Side-chain substitutions in a minibinder against a cyanobacterial SH3 domain-containing protein

The target is an SH3 domain-containing protein from Cyanophyceae, or possibly one domain of it: MFVSLLLMASMSWTPIPELAGQGVVLSQRIGDGVGEACRRVAIATDQTLYLYPRPVMTGDGNTRGETAIVGVFSDEQIQLLRANVPGVDGDDRFWHEIVDSIGNRGYILAFDPTTGQSTLRFCP

The starting design is a 92-residue minibinder: QNIDLSKVPEDEGARNAAWQELVDLIKAGDLKAAQELMQEILKYFESAKAAAILDEAVEEAAKPYAKDKKFMKDYAIVHGMLTNKEFALENQ

This is the structural model for those sequences.
Amino acid sequence: MFVSLLLMASMSWTPIPELAGQGVVLSQRIGDGVGEACRRVAIATDQTLYLYPRPVMTGDGNTRGETAIVGVFSDEQIQLLRANVPGVDGDDRFWHEIVDSIGNRGYILAFDPTTGQSTLRFCP
Amino acid sequence: QNIDLSKVPEDEGARNAAWQELVDLIKAGDLKAAQELMQEILKYFESAKAAAILDEAVEEAAKPYAKDKKFMKDYAIVHGMLTNKEFALENQ
């Protein structure tokens, strides 16, 4: 546990984490040198998700939207930067910020528009 | 129902009971309790392999509610706590 409590006892008594309304401290790891953010895309083998530059799109996610960067395919290994980012500009969906298998950074839908299931699973 | 959450990583019965309770709390609209339960469960998961097992089972239990938009909004928040979970560095 409790590395911050045990190893950082002189600093761990700052009330900031508890007083900040306690978001999960672990959720702030983007850009922090994260090593094990490996996920696989968990969609049907004949389905494609699309990577977007922002967590917003017109349409239902079953077809490529106008701003799509590239397709993201079933079982593709990706790096998760941030899970369940809320949509912007009136988008009421949740998104994963990822780096795809070839290095493109962007957003994919967090839940399959057909099944409602998460679009990612843990590696391997 | 008296679930020993420390057994969730290794005992299938405890695991099934825990996420049935999680799904039931989301159905009841008690998002705060569902978040607290997930937070407690995650304290006992130390590897991506163990988390993947929980993830599969929780998603299976939630499947009947996949078209319930009210359920799915709260489920997204709670399940995101698991999906966003990160484990020890391997490549550094």

The site on the target combines strand residues (Cys38, Arg39, Leu80 to Arg82, Phe122) with loop residues (Gly35 to Ala37, Ala83, Asn84, Phe94, Phe111, Thr114 to Ser118). Every structure and every effect on binding here is computed by predicting the complex and rating its interface, and nothing is measured. Each mutant is built on the running best and compared with it. At first that is the starting design, which cannot be placed reliably on the target, so its contacts are unknown.

The first mutant, A66Y/E86I, changes a loop alanine and a helix 4 glutamate of the binder. Predicted binding stays about the same. Tyr66 lies against the target's Thr114, Thr115 and Gly116 and hydrogen-bonds to the Thr114 backbone, while Ile86 meets target Phe122. These contacts bring no net gain, and the pair is not kept.

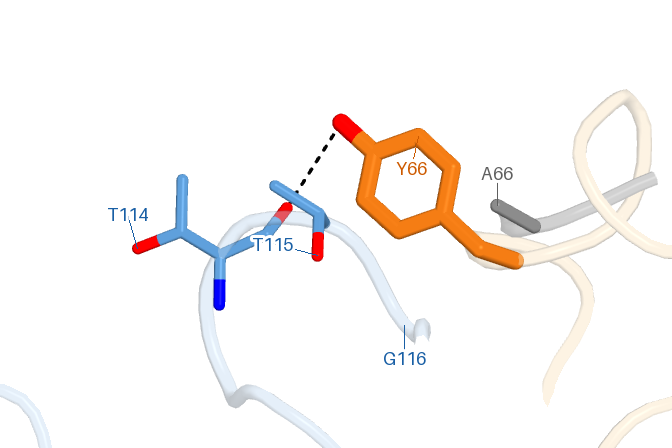
A66Y beside target Thr114, Thr115 and Gly116, with the old side chain gray, the new one orange and target residues blue. The close-ups each come from a single predicted structure, whose polar contacts are dashed; a bond that most other predictions lack is treated as absent in the text.

E86Q turns the same glutamate into its neutral amide. This is expected to hurt. The placement remains uncertain, so apparently removing the charge is not enough.

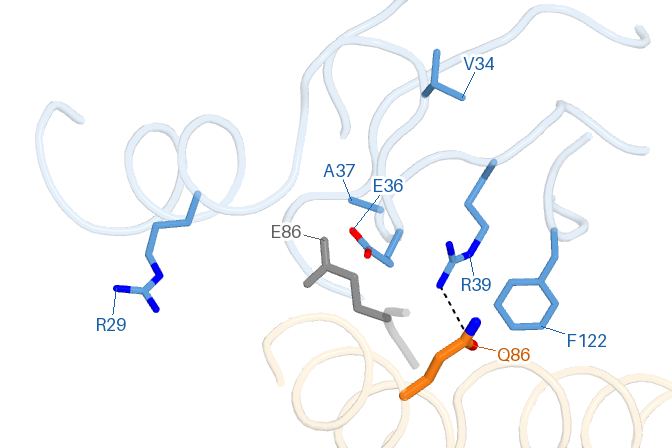
E86Q with nearby target residues, including Ala37, Arg39 and Phe122.

E59D/G80Q shortens an acid in helix 3 and gives a helix 4 glycine a long polar side chain. The pair is predicted to impair binding, and there is no dependable docking to show why.

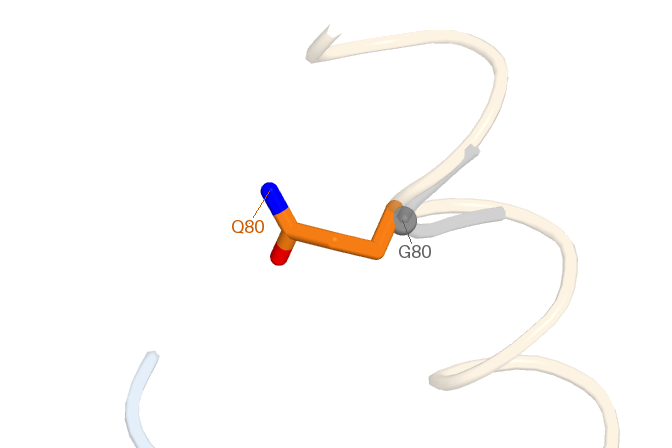
G80Q, with the old binder overlaid on the new pose and no target residue close enough to draw.

N84W/K85V makes two polar residues of the binder's helix 4 hydrophobic. It is inferior by the score. The added nonpolar surface does not settle the binder on the target.

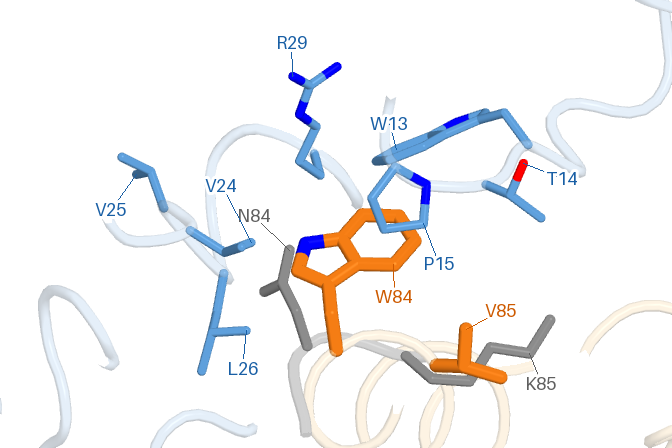
N84W/K85V overlaid in the new pose, near target Trp13 to Pro15, Val24 to Leu26 and Arg29.

L82I/E86K, also in helix 4, swaps a leucine for its isomer and reverses the charge at position 86. It is predicted to destabilize the complex. The docking is again unresolved, and neither substitution can be singled out.

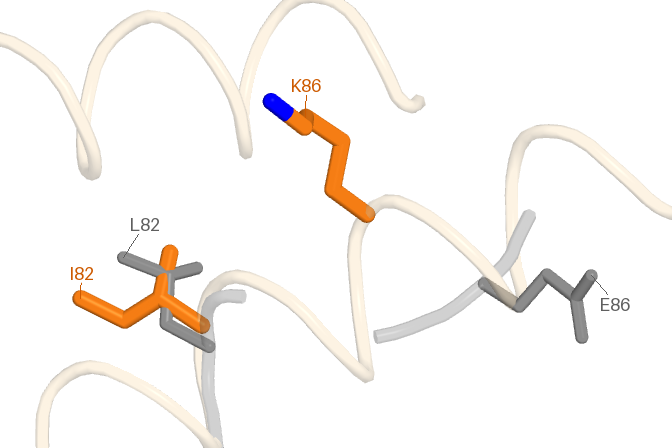
L82I/E86K overlaid in the new pose, with no target residue within drawing range.

M72L replaces a flexible helix 4 methionine with branched leucine. The score hardly moves, and the binder still has no trustworthy position.

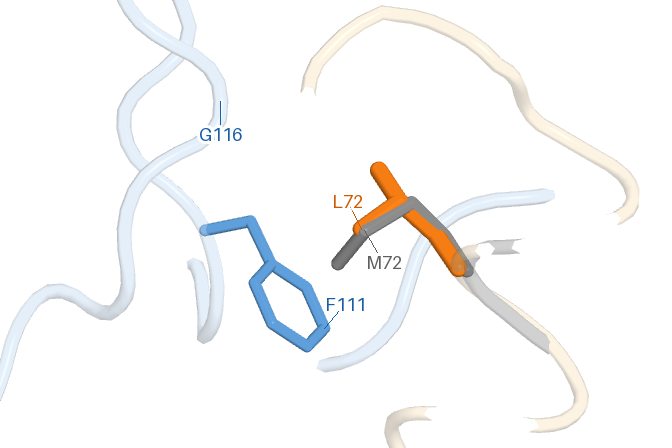
M72L overlaid in the new pose, beside target Phe111 and Gly116.

G80A adds a methyl group to helix 4. It is essentially neutral by the score. Alanine generally favors a helix more than glycine does, but the complex stays ill-defined.

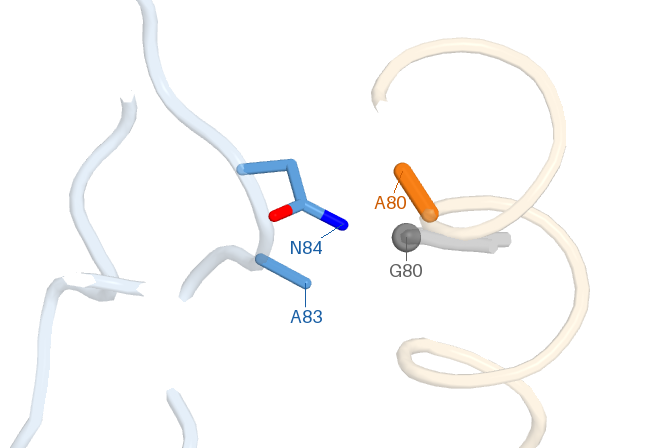
G80A next to target Ala83 and Asn84.

E86I now comes alone. It is predicted to improve binding and becomes the running best. The binder takes a defined position, with Ile86 against target Phe122. Since glutamine fails to help here, the gain probably comes from covering the aromatic ring with a nonpolar side chain. It also suggests that A66Y cancels this benefit in the first mutant.

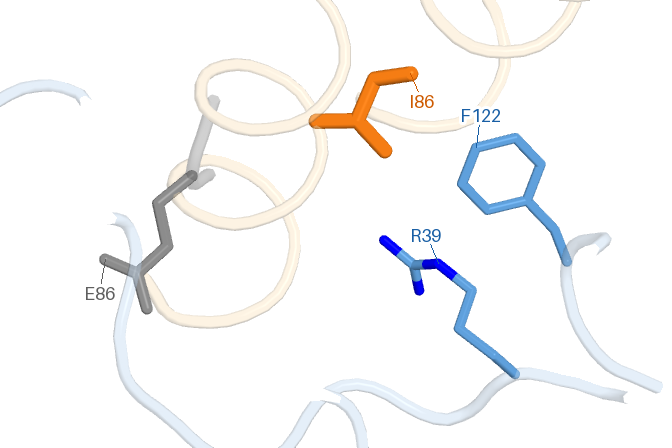
E86I overlaid in the new pose, with target Arg39 and Phe122.

K63S shortens a helix 3 lysine that rests on target Gln117. The change is expected to hurt, and the docking becomes uncertain again. Serine presumably cannot reach the loop that lysine's long chain touches.

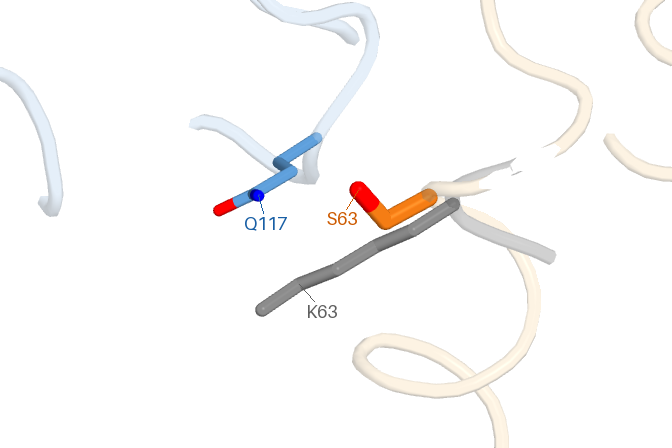
K63S laid onto the earlier pose, beside target Gln117.

M72G/Y75L alters two helix 4 residues that both contact target Phe111. It is predicted to destabilize the complex severely, leaving no reliable placement. Uncovering that ring is a likely cause, and glycine may also loosen the helix, but the two substitutions cannot be separated.

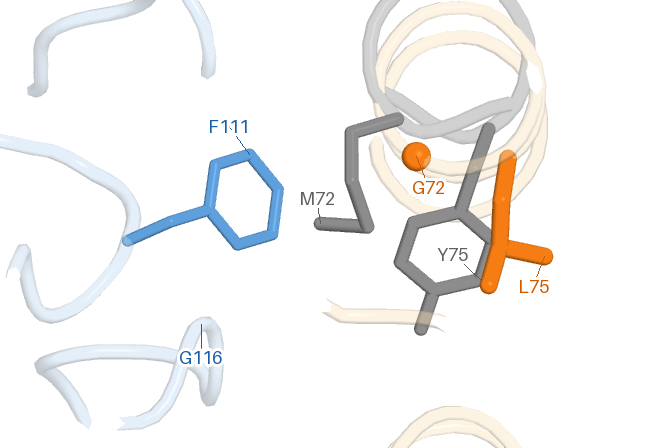
M72G/Y75L laid onto the earlier pose, with target Phe111 and Gly116.

Y75F/T83E removes the hydroxyl from the tyrosine on target Phe111 and replaces a helix 4 threonine that sits on target Ala83. Predicted binding is little changed, so neither is carried forward. The binder shifts, with Glu83 hydrogen-bonding to target Ser118 and Phe75 only grazing target Gly116. The new bond may offset the lost aromatic packing.

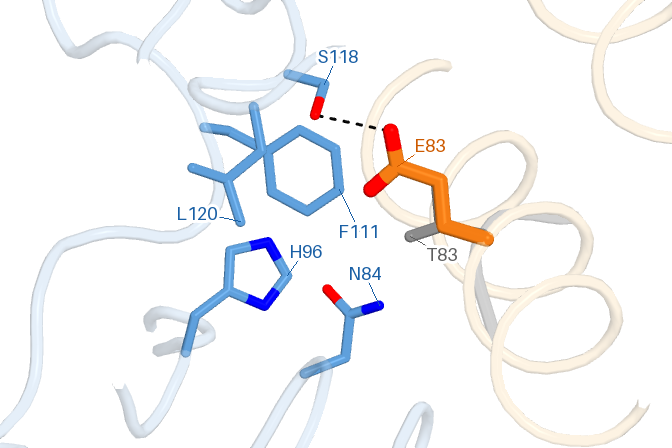
T83E overlaid in the new pose, among target Asn84, His96, Phe111, Ser118 and Leu120.

E59D/K73L changes two marginal contacts: Glu59 in helix 3 brushes target Ser118, and Lys73 in helix 4 just reaches target Phe94. The mutant is inferior by the score and loses its defined position. Such light contacts do not readily explain that.

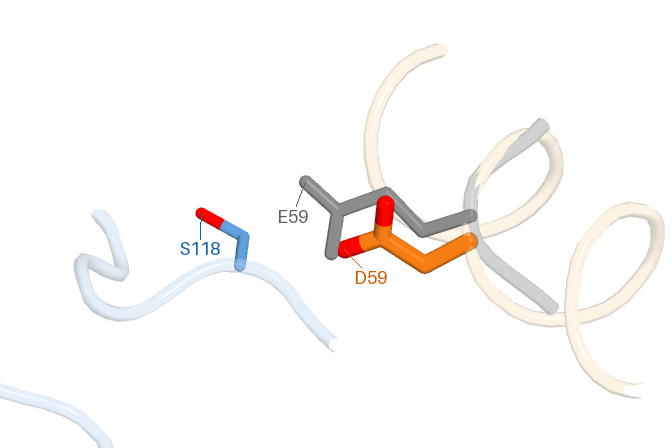
E59D laid onto the earlier pose, near target Ser118.

A76L/F87V enlarges one helix 4 residue and shrinks another. Ala76 touches target Phe94 and Phe111 and makes a backbone hydrogen bond to target Asn84, while Phe87 spreads over the target's Gly33 to Gly35, Ala37 and Leu80. The pair is predicted to improve binding greatly and joins E86I in the running best. Leu76 keeps alanine's partners, and Val87 retains target Ala37 and Leu80. The binder moves, and its own Asn84 gains a hydrogen bond to the backbone of target Ala83, while Lys63 leaves target Gln117 and Tyr75 leaves target Phe111. The smaller valine may let the helix seat better, though neither substitution is isolated.

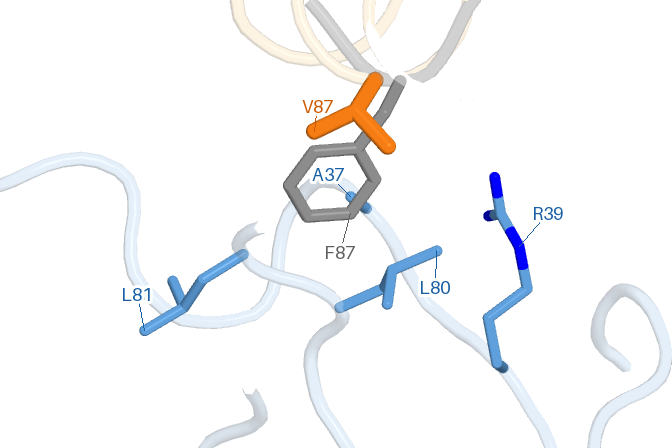
F87V overlaid in the new pose, with target Ala37, Arg39, Leu80 and Leu81.

K73W/V87Y puts large aromatics in place of Lys73, now lying on target Phe94, and Val87, on target Ala37 and Leu80. This is expected to hurt badly. No credible docking survives, perhaps because one or both rings are too bulky for the new seating.

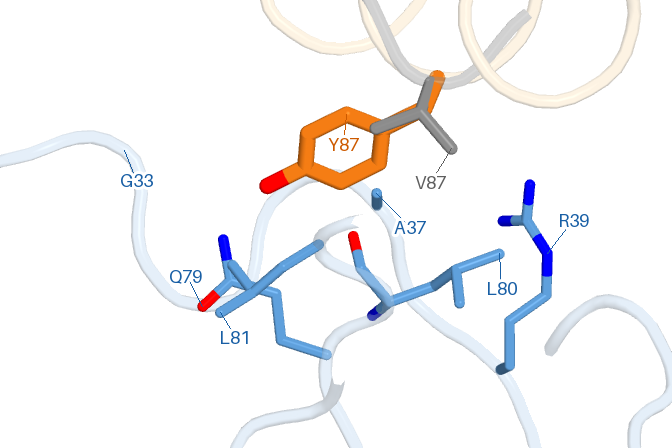
V87Y laid onto the earlier pose, with target residues including Ala37, Arg39 and Leu80.

G80S adds a small polar side chain where the binder's glycine skims target Asn84. The result is far inferior by the score, with the placement unresolved. Space may be tight here in this arrangement. Alanine's neutral result comes from a design with no settled position, where such crowding might not register.

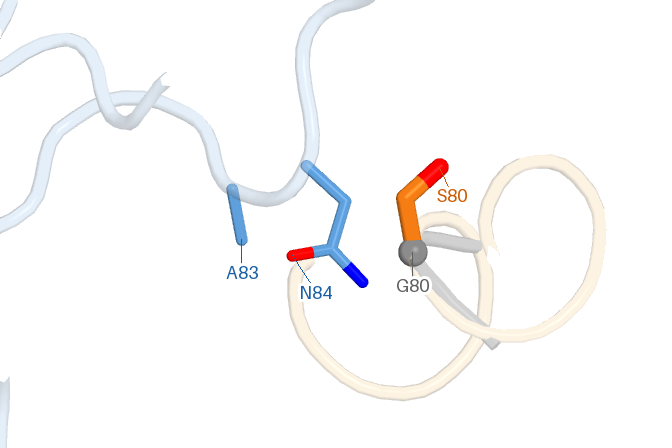
G80S laid onto the earlier pose, beside target Ala83 and Asn84.

T83E, this time alone, replaces the threonine on target Ala83. It is predicted to stabilize the complex strongly and is carried forward. Glu83 still lies on target Ala83, but the binder shifts and its Asp55, in helix 3, reaches target Phe122. The glutamate forms no salt bridge, so the benefit may come from the repositioning. Its earlier neutral showing involves both Y75F and a different background.

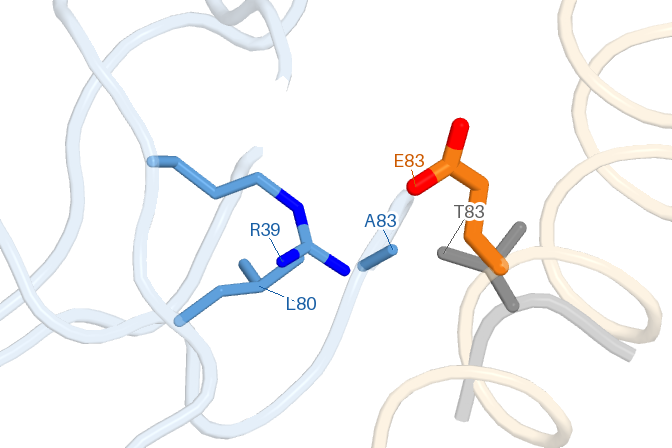
T83E with target Arg39, Leu80 and Ala83.

A66F/I86L changes the loop alanine, in faint contact with target Pro113 and Gly116, and the isoleucine on target Phe122. It is predicted to impair binding sharply. Leu86 still meets that ring, but Phe66 finds no lasting partner. As the binder moves, Val87 reaches target Leu81, and Asn91 hydrogen-bonds to the target's Gln79 and Ala37 backbone. Those gains may be outweighed by the lost packing of binder Asp55 on target Phe122 and binder Asn84 on target Ala83.

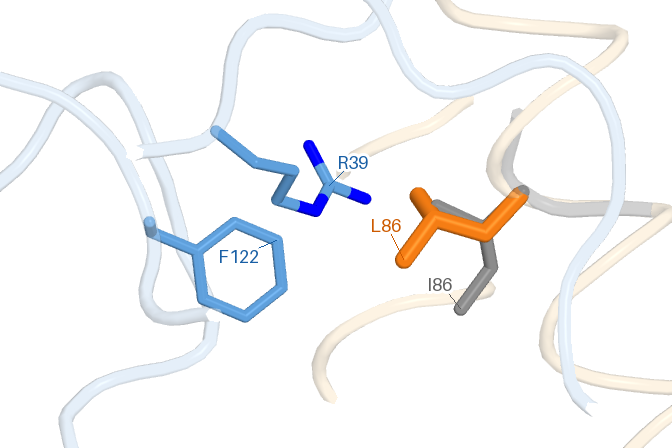
I86L overlaid in the new pose, beside target Arg39 and Phe122.

L76K puts a charge where leucine contacts target Phe94 and Phe111. It is expected to hurt. Lys76 keeps both partners and the backbone hydrogen bond, but the binder's Asp55, Lys73 and His79 lose their respective contacts with target Phe122, Phe94 and Asn84, the last a hydrogen bond. A charged group probably suits this nonpolar patch less well than alanine or leucine does.

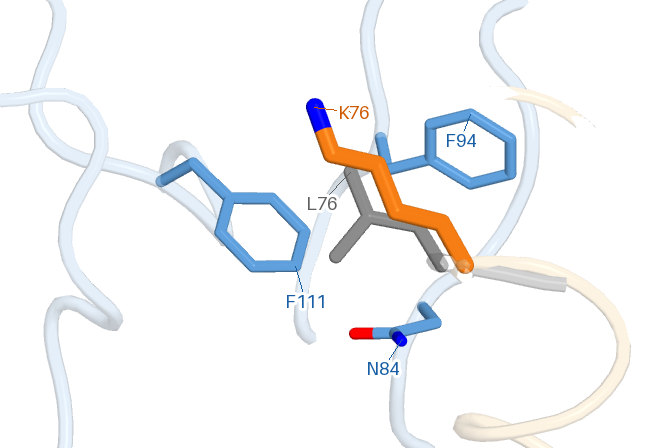
L76K with target Asn84, Phe94 and Phe111.

W19V/L76A shrinks a helix 1 tryptophan that has no consistent target contact and returns the leucine on target Phe94 and Phe111 to alanine. It is superior by the score and becomes the running best. Ala76 holds the same contacts, Tyr75 regains target Phe111, and Lys73 leaves target Phe94. Alanine may make room for the tyrosine, but an indirect effect of Val19, which also lacks a steady target partner, cannot be excluded.

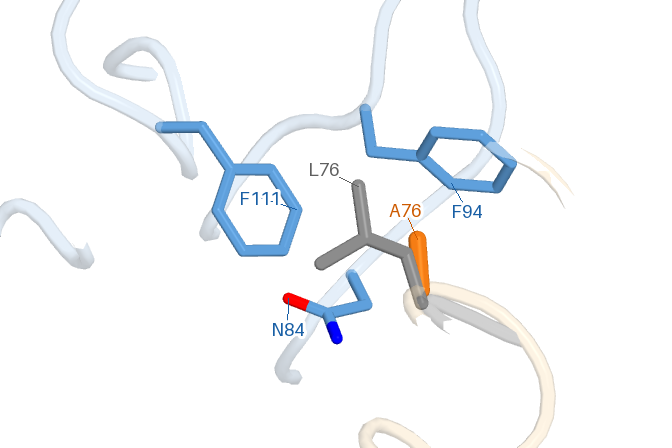
L76A with target Asn84, Phe94 and Phe111.

The best design overall carries W19V/T83E/E86I/F87V, has a confidently modelled interface and is predicted to bind far better than the start: QNIDLSKVPEDEGARNAAVQELVDLIKAGDLKAAQELMQEILKYFESAKAAAILDEAVEEAAKPYAKDKKFMKDYAIVHGMLENKIVALENQ

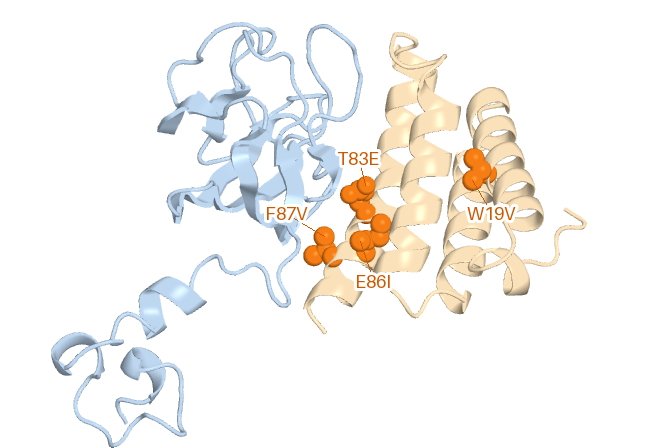
The final complex, with the target pale blue, the binder pale orange and side chains that differ from the start as orange spheres.

The predictions favor a binder that lays helix 4 across the target's exposed phenylalanines. The binder's Met72, Tyr75 and Ala76 cover target Phe111, and its Ala76 and Ile77 cover target Phe94. Ile86, with Ala52 and Asp55 from helix 3, covers target Phe122. Isoleucine at 86 and glutamate at 83 have the clearest support, since each is predicted to help as a single substitution. Compact nonpolar residues at 76 and 87 also appear suitable, although the evidence on size comes from paired changes.

Polar contacts complete the modelled interface. Binder Ala76 and His79 hydrogen-bond to target Asn84, binder Asn84 and Lys67 bond to the backbones of target Ala83 and Thr114 respectively, and binder Glu90 forms a salt bridge with target Arg39. The predictions favor keeping the long Lys63 and the tiny Gly80 over serine, and avoiding lysine at 76 or a polar residue at 86. On the weaker evidence of double mutants, they also disfavor aromatics at 66, large rings at 73 and 87, and trimming 72 and 75 together.